User: A lone tryptophan sits in a loop beside the helices of this site, on a PIN domain-containing protein from Bacteroidota. What makes a nanobody suit it?

Target: MGKSYLIDTNVFTKYIQGELSEKGDELLDNIFNTFSCKISVITRIELLSWNTNPTTLSLIEEFINISEEFGLTEDVIGKTSEIRRNLKVRLPDAVIAATAFVNDLILISDNDSDFGKIPSLRYINPTKLK

Starting nanobody: EVQLVESGGGVVQPGGSLRLSCAASGFNFSMSVMSWVRQAPGKGPEWVSSIAGPEDTTLYADSVKGRFTISRDNSKNTLYLQMNSLRPEDTALYYCARDGPSLSPDDPGGYYRHSSQGTLVTVSS

Structure prediction before any mutation:
Amino acid sequence: MGKSYLIDTNVFTKYIQGELSEKGDELLDNIFNTFSCKISVITRIELLSWNTNPTTLSLIEEFINISEEFGLTEDVIGKTSEIRRNLKVRLPDAVIAATAFVNDLILISDNDSDFGKIPSLRYINPTKLK
Amino acid sequence: EVQLVESGGGVVQPGGSLRLSCAASGFNFSMSVMSWVRQAPGKGPEWVSSIAGPEDTTLYADSVKGRFTISRDNSKNTLYLQMNSLRPEDTALYYCARDGPSLSPDDPGGYYRHSSQGTLVTVSS
């Protein structure tokens, strides 16, 4: 398998809360079991910004630890700027989409309205997999 | 298919000990918050203990702290509850659950994605 998955904040929280579809749960389980999980630095910031209980914090820390993190490289910054010039997408989402583009990743997200309108972005919504 | 199967319940004298086990399958056990919950006759469910994360972070209800120990073996997908110094008020149906937490620090929620059938623990002289 040559593919890697960029997972956004909402997907992780929905996974632990049981809000993905059965097939979405299977996808996430496989990603975690094969260590093919990637995150943006934006995702780490969003996850660590949550005020939550200690057992959920422990899962967040494990998720971050097993994931490869991508930062704001020049290529990511440039692509983010391009997306924002052409589409009305919030800055955190634009960074995440740009990260997926630049690093040839499949974005795993539930935000169809923002990511569905970005041309050529490979993306899977695990709340809707059948 | 998700399955949670518990064992180890029974009748014990006050001050006695029991160890409950819960075998899990069909989901990523180590990436889950796992919990023990009990329900005494005529009462609603009461959260007992939870375990999560790579360092096995544990939480306990005040009523069981110092007497009960939650643990797990991720290689066997098995959750445990060691219950010591049992009291008559510990009498309840005990079940294990895969927790779907609320993410709130003040309200961990009572939503359990999957629950076992339960095993009866009776503490009586």

Advisor: The structures and binding effects here are all computed predictions, with nothing measured. Numbering runs sequentially along each chain, without an antibody scheme. Initially, the binder's first loop, CDR1, meets target Phe32 and Glu62, CDR2 lies along the helix carrying Thr55, and CDR3 reaches Ile16, Gln17 and that tryptophan, Trp50.

User: Would swapping binder arginine 98 to methionine make binding weaker or stronger?

Advisor: Weaker, the prediction says. Arg98, at the base of CDR3, only grazes target Tyr15, yet the variant has no reliable placement. So faint a contact hardly explains the loss; the arginine may support the loop's shape.

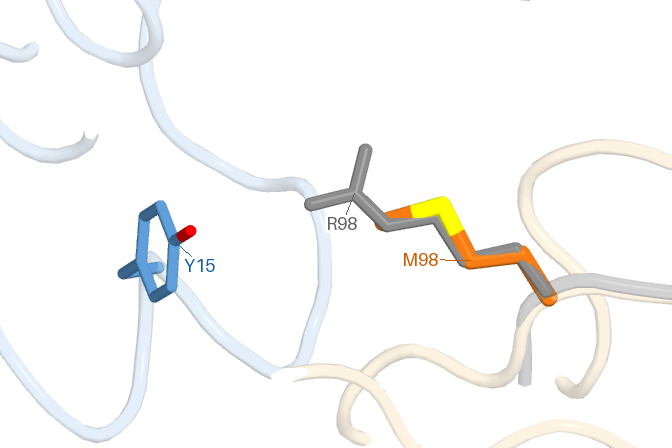
Arginine 98 to methionine, overlaid on the earlier pose near target Tyr15, with the old side chain gray, the new orange and the target blue. These views use one predicted model apiece and draw its polar contacts as dashes; the text counts only contacts that most of the models share.

User: Is the effect of glycine 100 to lysine with proline 101 to tyrosine positive, negative or null?

Advisor: Strongly negative for predicted affinity. In CDR3, Gly100 skims target Ile16 and Gln17, while Pro101 rests on Ile16 and hydrogen-bonds to Gln17 through its backbone. No dependable complex emerges after the swaps, perhaps because two large side chains crowd this spot.

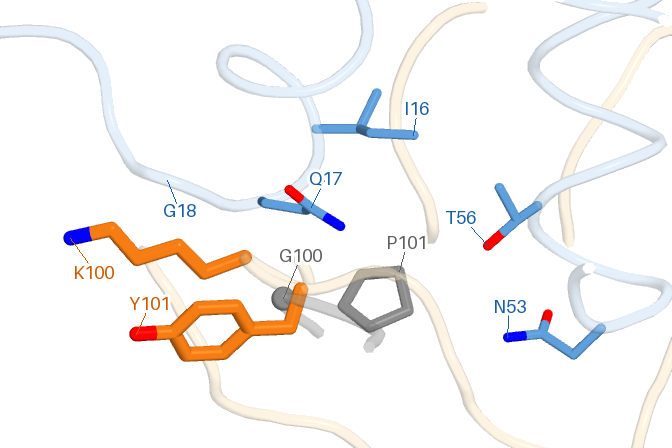
Glycine 100 to lysine and proline 101 to tyrosine, with target Ile16, Gln17 and Thr56.

User: Could asparagine 28 to serine weaken the interaction?

Advisor: Unlikely; it is predicted to strengthen it greatly. This CDR1 residue trades a hydrogen bond to target Asn33 for a backbone bond to Asp29 and packing against Phe32. The smaller side chain may let the binder settle differently, since its Pro54, Ser102 and Tyr111 gain contacts with target Glu61, Thr56 and Gln17, respectively. This becomes the working design, the baseline for the next round.

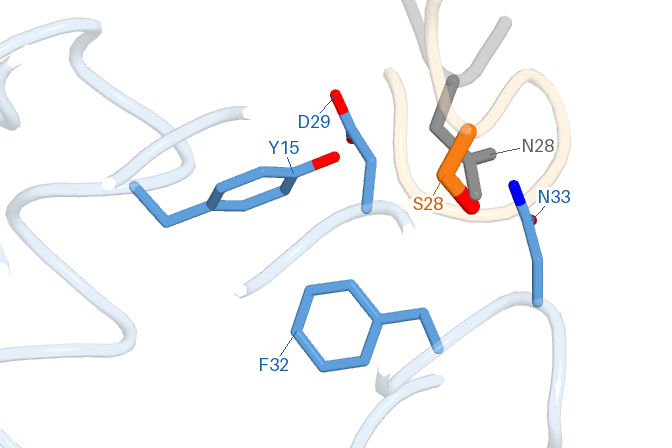
Asparagine 28 to serine, with target Asp29, Phe32 and Asn33.

User: Quick question: does proline 101 to glutamate improve binding?

Advisor: No, modelled binding is far worse. Pro101 lies against target Ile16, and the glutamate variant finds no convincing position. Replacing a rigid, nonpolar ring with a flexible, charged side chain may be costly in this setting.

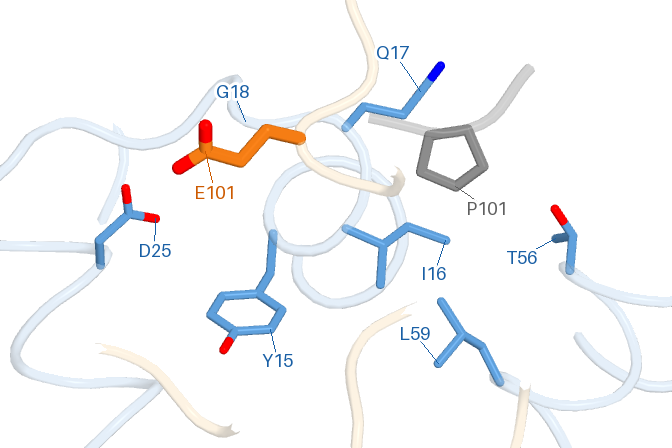
Proline 101 to glutamate, overlaid on the earlier pose near target Ile16, Gln17 and Thr56.

User: Is glycine 100 to alanine an upgrade?

Advisor: Yes, a predicted upgrade, and it is kept. Alanine packs against target Gln17, which glycine only brushes. Binder Pro108 gains contact with target Asn53, while binder Tyr111 stops packing against Gln17. A methyl group plausibly fills a small gap and steadies the loop without lysine's bulk.

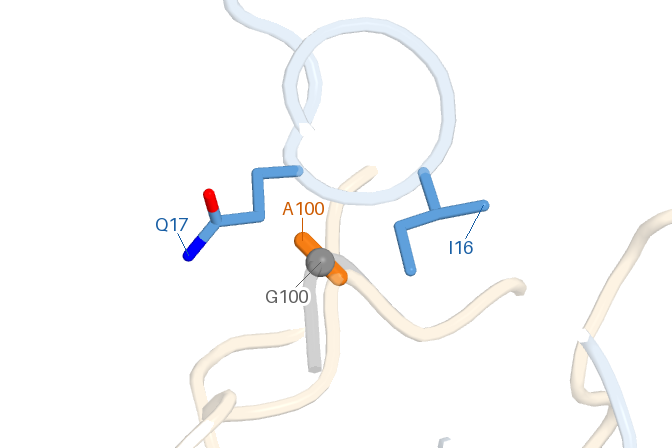
Glycine 100 to alanine, with target Ile16 and Gln17.

User: Would valine 33 to threonine with proline 101 to glutamate compromise the binder's hold?

Advisor: Yes, the computed hold suffers badly. Val33 in CDR1 sits against target Thr55 and Leu59, and binder Pro101 against Ile16. Both swaps bring polarity to these packing contacts, which may be why the variant cannot be placed with confidence.

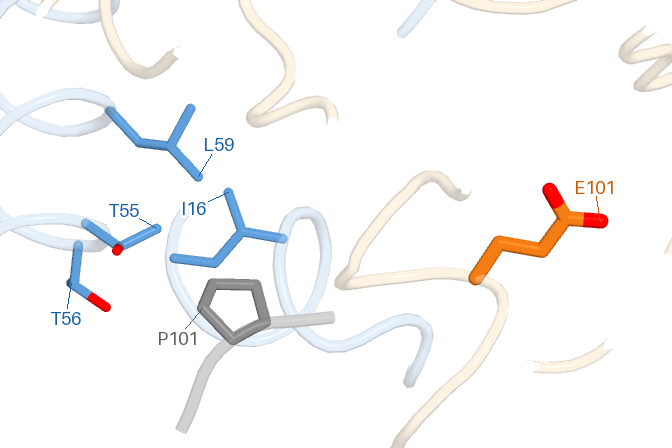
Proline 101 to glutamate, overlaid on the earlier pose near target Ile16, Thr55, Thr56 and Leu59.

User: Take serine 28 to asparagine, serine 30 to isoleucine, methionine 31 to phenylalanine and tyrosine 111 to arginine together. Weaker or stronger?

Advisor: Much weaker, by prediction. Position 28 loses its grip on target Asp29 and Phe32, position 30 its hydrogen bond to Glu62, and position 111 its bond to Gln17's backbone. Binder Phe31 retains most of methionine's contacts, including target Phe12, Phe32 and Phe63. Undoing the helpful serine 28 probably contributes, but this round cannot apportion blame.

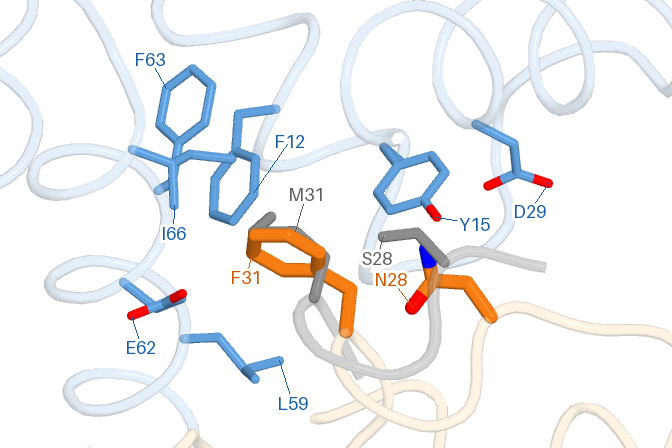
Methionine 31 to phenylalanine and serine 28 to asparagine, with target Phe12, Asp29, Glu62 and Phe63.

User: Is serine 30 to leucine with serine 104 to aspartate positive, negative or null for affinity?

Advisor: Positive in the prediction, so both join the working design. Leu30 exchanges serine's hydrogen bond to target Glu62 for packing against Glu62 and Phe35. In CDR3, position 104 loses a backbone bond to target Asn53 and now just grazes Thr52. Leucine's larger nonpolar surface is a plausible cause, though the pair is not separated here.

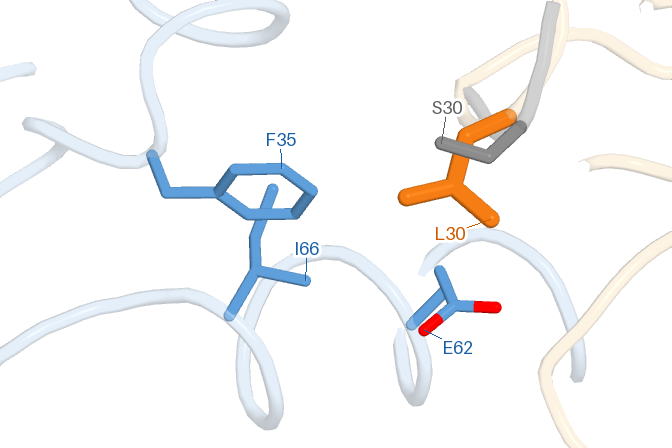
Serine 30 to leucine, with target Phe35, Glu62 and Ile66.

User: Does combining valine 33 to threonine, glutamate 55 to glycine, threonine 57 to valine and proline 101 to glutamate improve binding?

Advisor: Yes, predicted binding goes up, and all four carry forward. Glu101 makes a backbone-to-backbone hydrogen bond with target Ile16, packs against Ile16, Thr55 and Leu59, and hydrogen-bonds to Thr55 and Thr56. Binder Thr33 keeps target Thr55 but loses Leu59. In CDR2, position 55 has no steady contact either way, and Val57 stays on target Pro54 while binder Asp56 takes over the bond to Ser58.

The swaps at 33 and 101 fare badly as a pair earlier, so context matters. The CDR2 changes, or the recently added Leu30 and Asp104, may allow them to fit.

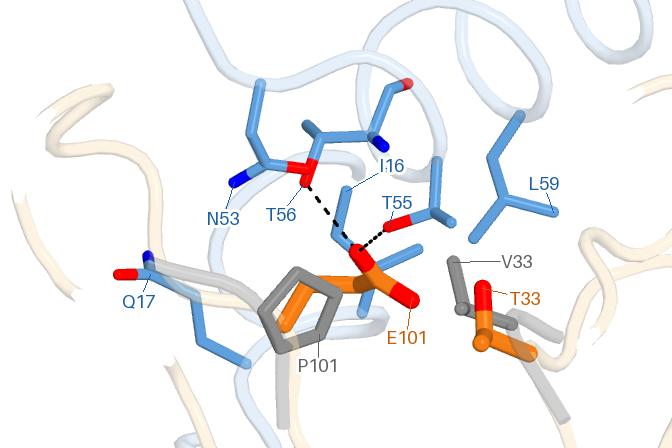
Proline 101 to glutamate and valine 33 to threonine, with target Ile16, Thr55, Thr56 and Leu59.

User: Is leucine 30 to serine an upgrade?

Advisor: No, a large predicted downgrade. Leu30 leans on target Glu62, and without it no trustworthy arrangement appears. Earlier designs tolerate serine here, so this one seems to have become dependent on leucine's packing.

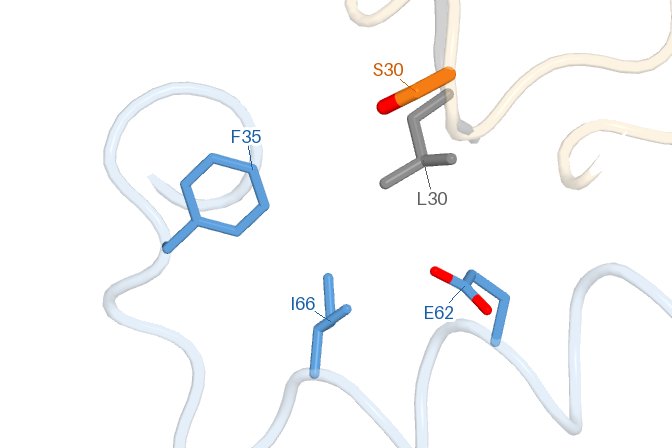
Leucine 30 to serine, overlaid on the earlier pose near target Phe35, Glu62 and Ile66.

User: Would phenylalanine 27 to isoleucine, alanine 52 to valine, leucine 103 to isoleucine and arginine 113 to glycine together compromise the hold?

Advisor: Yes, severely, according to the prediction, which yields no reliable complex. In the working design, Phe27 skims target Asp29 and Asn33, and Ala52 meets Thr55. In CDR3, Leu103 nestles against target Thr13, Gln17 and Trp50, while Arg113 bonds to Tyr15's backbone and forms a salt bridge with Asp25. Losing that charge pair is one suspect, and awkward branching at 52 or 103 another.

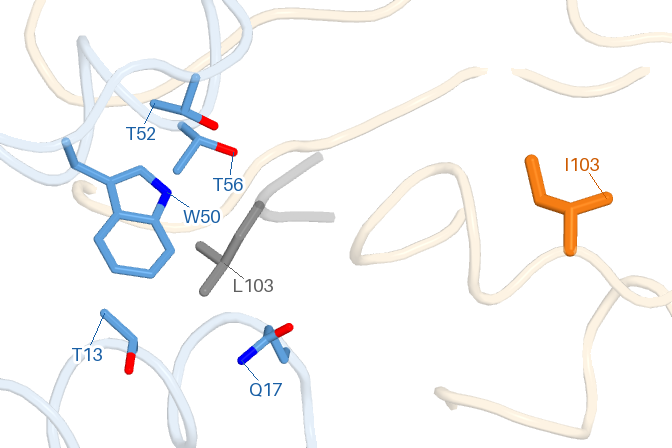
Leucine 103 to isoleucine, overlaid on the earlier pose near target Thr13, Gln17 and Trp50.

User: Would serine 102 to threonine bind weaker or stronger?

Advisor: Probably neither; predicted binding is roughly equal. This CDR3 position keeps its backbone bonds to target Asn53 and Thr56, adding one to Thr52 and a side-chain bond to Asn53. The extra bonds bring no evident benefit, and serine stays.

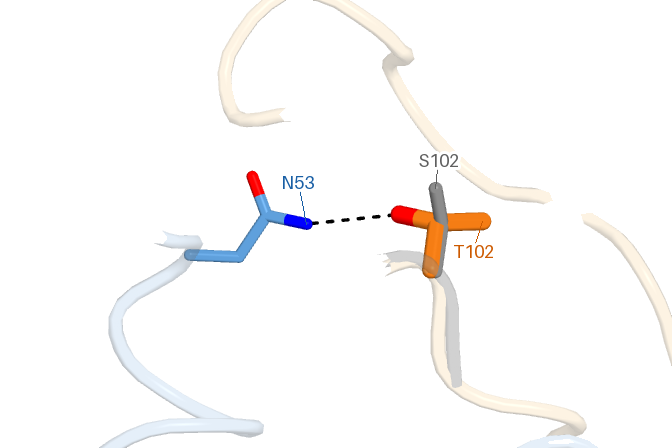
Serine 102 to threonine, with target Asn53.

User: Is the effect of glycine 26 to methionine positive, negative or null?

Advisor: Null, as computed. At the start of CDR1, either residue merely brushes target Asp29, so the longer side chain apparently finds nothing to hold. Glycine stays.

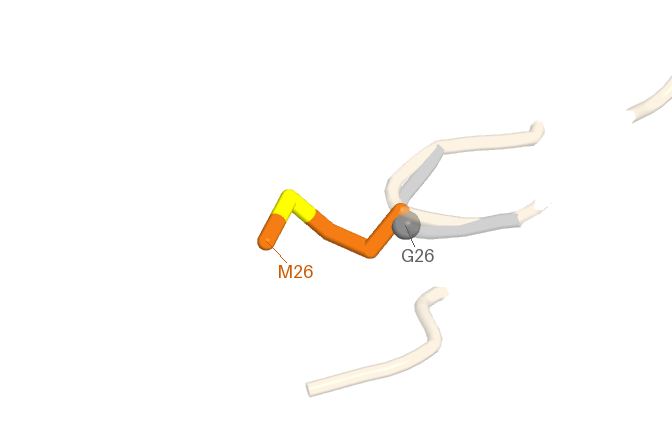
Glycine 26 to methionine, with no target residue close enough to draw.

User: Could serine 28 to aspartate weaken the interaction?

Advisor: Yes, it is expected to weaken it sharply. Ser28 fits against target Asp29 and Phe32, whereas the variant has no well-defined placement. Repulsion from Asp29 is plausible, and since neutral asparagine also trails serine, size may matter too.

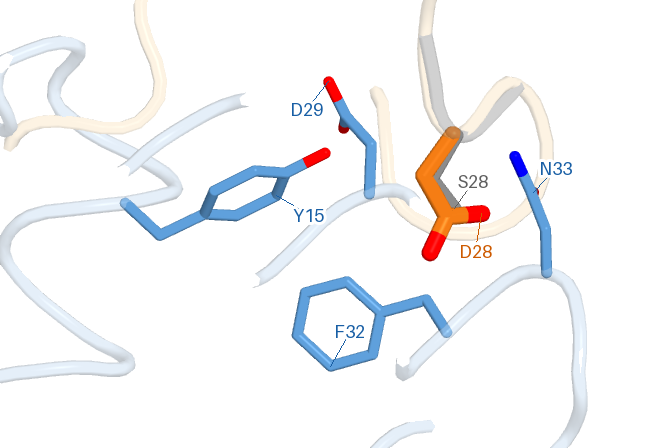
Serine 28 to aspartate, overlaid on the earlier pose near target Asp29, Phe32 and Asn33.

User: Does aspartate 56 to serine with glutamate 101 to tyrosine improve binding?

Advisor: No, predicted binding is far worse. Ser56 loses the hydrogen bond to target Ser58. Tyr101 keeps the contacts with target Ile16 and Leu59 but drops those with Thr55 and Thr56. Binder Ser102 and Leu103 also lose backbone bonds, suggesting that the ring displaces the loop, although either swap could be responsible.

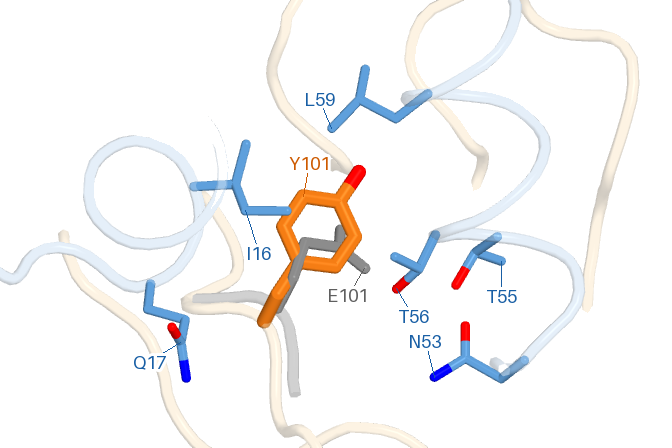
Glutamate 101 to tyrosine, with target Ile16, Thr55, Thr56 and Leu59.

User: Is glutamate 101 to alanine an upgrade?

Advisor: No, more of a predicted sidegrade, so glutamate stays. Alanine retains the backbone bond and packing with target Ile16 while giving up Thr55, Thr56 and Leu59. Binder Val57 and Leu59 gain packing against target Thr55, and binder Pro105 against Asn51, perhaps compensating. Glutamate's side chain thus looks dispensable. What both residues may offer is a backbone NH, which proline lacks, without tyrosine's bulk.

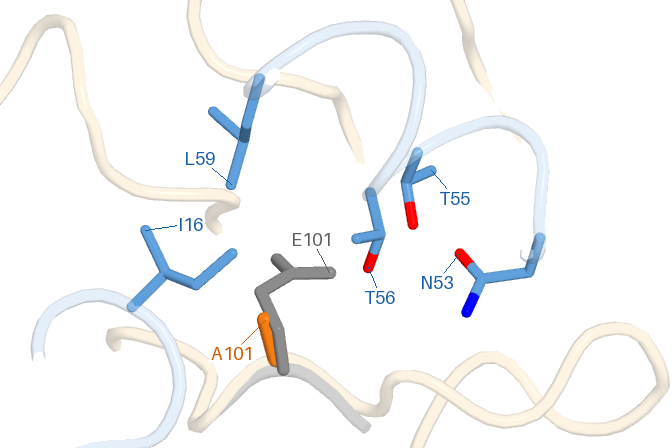
Glutamate 101 to alanine, with target Ile16, Thr55, Thr56 and Leu59.

User: Which design comes out best?

Advisor: The one from round nine, with a confidently modelled interface and far better predicted binding than the start. It carries Ser28, Leu30, Thr33, Gly55, Val57, Ala100, Glu101 and Asp104.

Final nanobody: EVQLVESGGGVVQPGGSLRLSCAASGFSFLMSTMSWVRQAPGKGPEWVSSIAGPGDVTLYADSVKGRFTISRDNSKNTLYLQMNSLRPEDTALYYCARDAESLDPDDPGGYYRHSSQGTLVTVSS

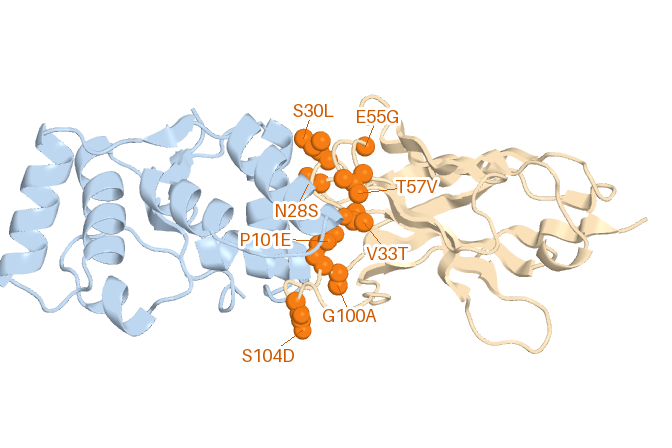
The final complex, with the target pale blue, the binder pale orange and side chains that differ from the start as orange spheres.

User: So what does this target want from a binder?

Advisor: In CDR1, the predictions favor a small, uncharged serine at 28 beside target Asp29 and Phe32, and leucine at 30 against Glu62, with binder Met31 covering the target's phenylalanine cluster. In CDR3, they favor alanine over glycine at 100, and glutamate or alanine at 101, bonded through the backbone to target Ile16.

The favored design also keeps Arg98 bonded to target Tyr15, Leu103 against Trp50, Arg113 paired with Asp25 and Asp56 bonded to Ser58, though of these only Arg98 is tested alone.

The predictions argue against aspartate or asparagine at 28, shrinking Leu30 to serine and, less certainly, bulky residues at 100 and 101. They also favor judging each swap in its setting, since glutamate at 101 fits only once other positions have changed.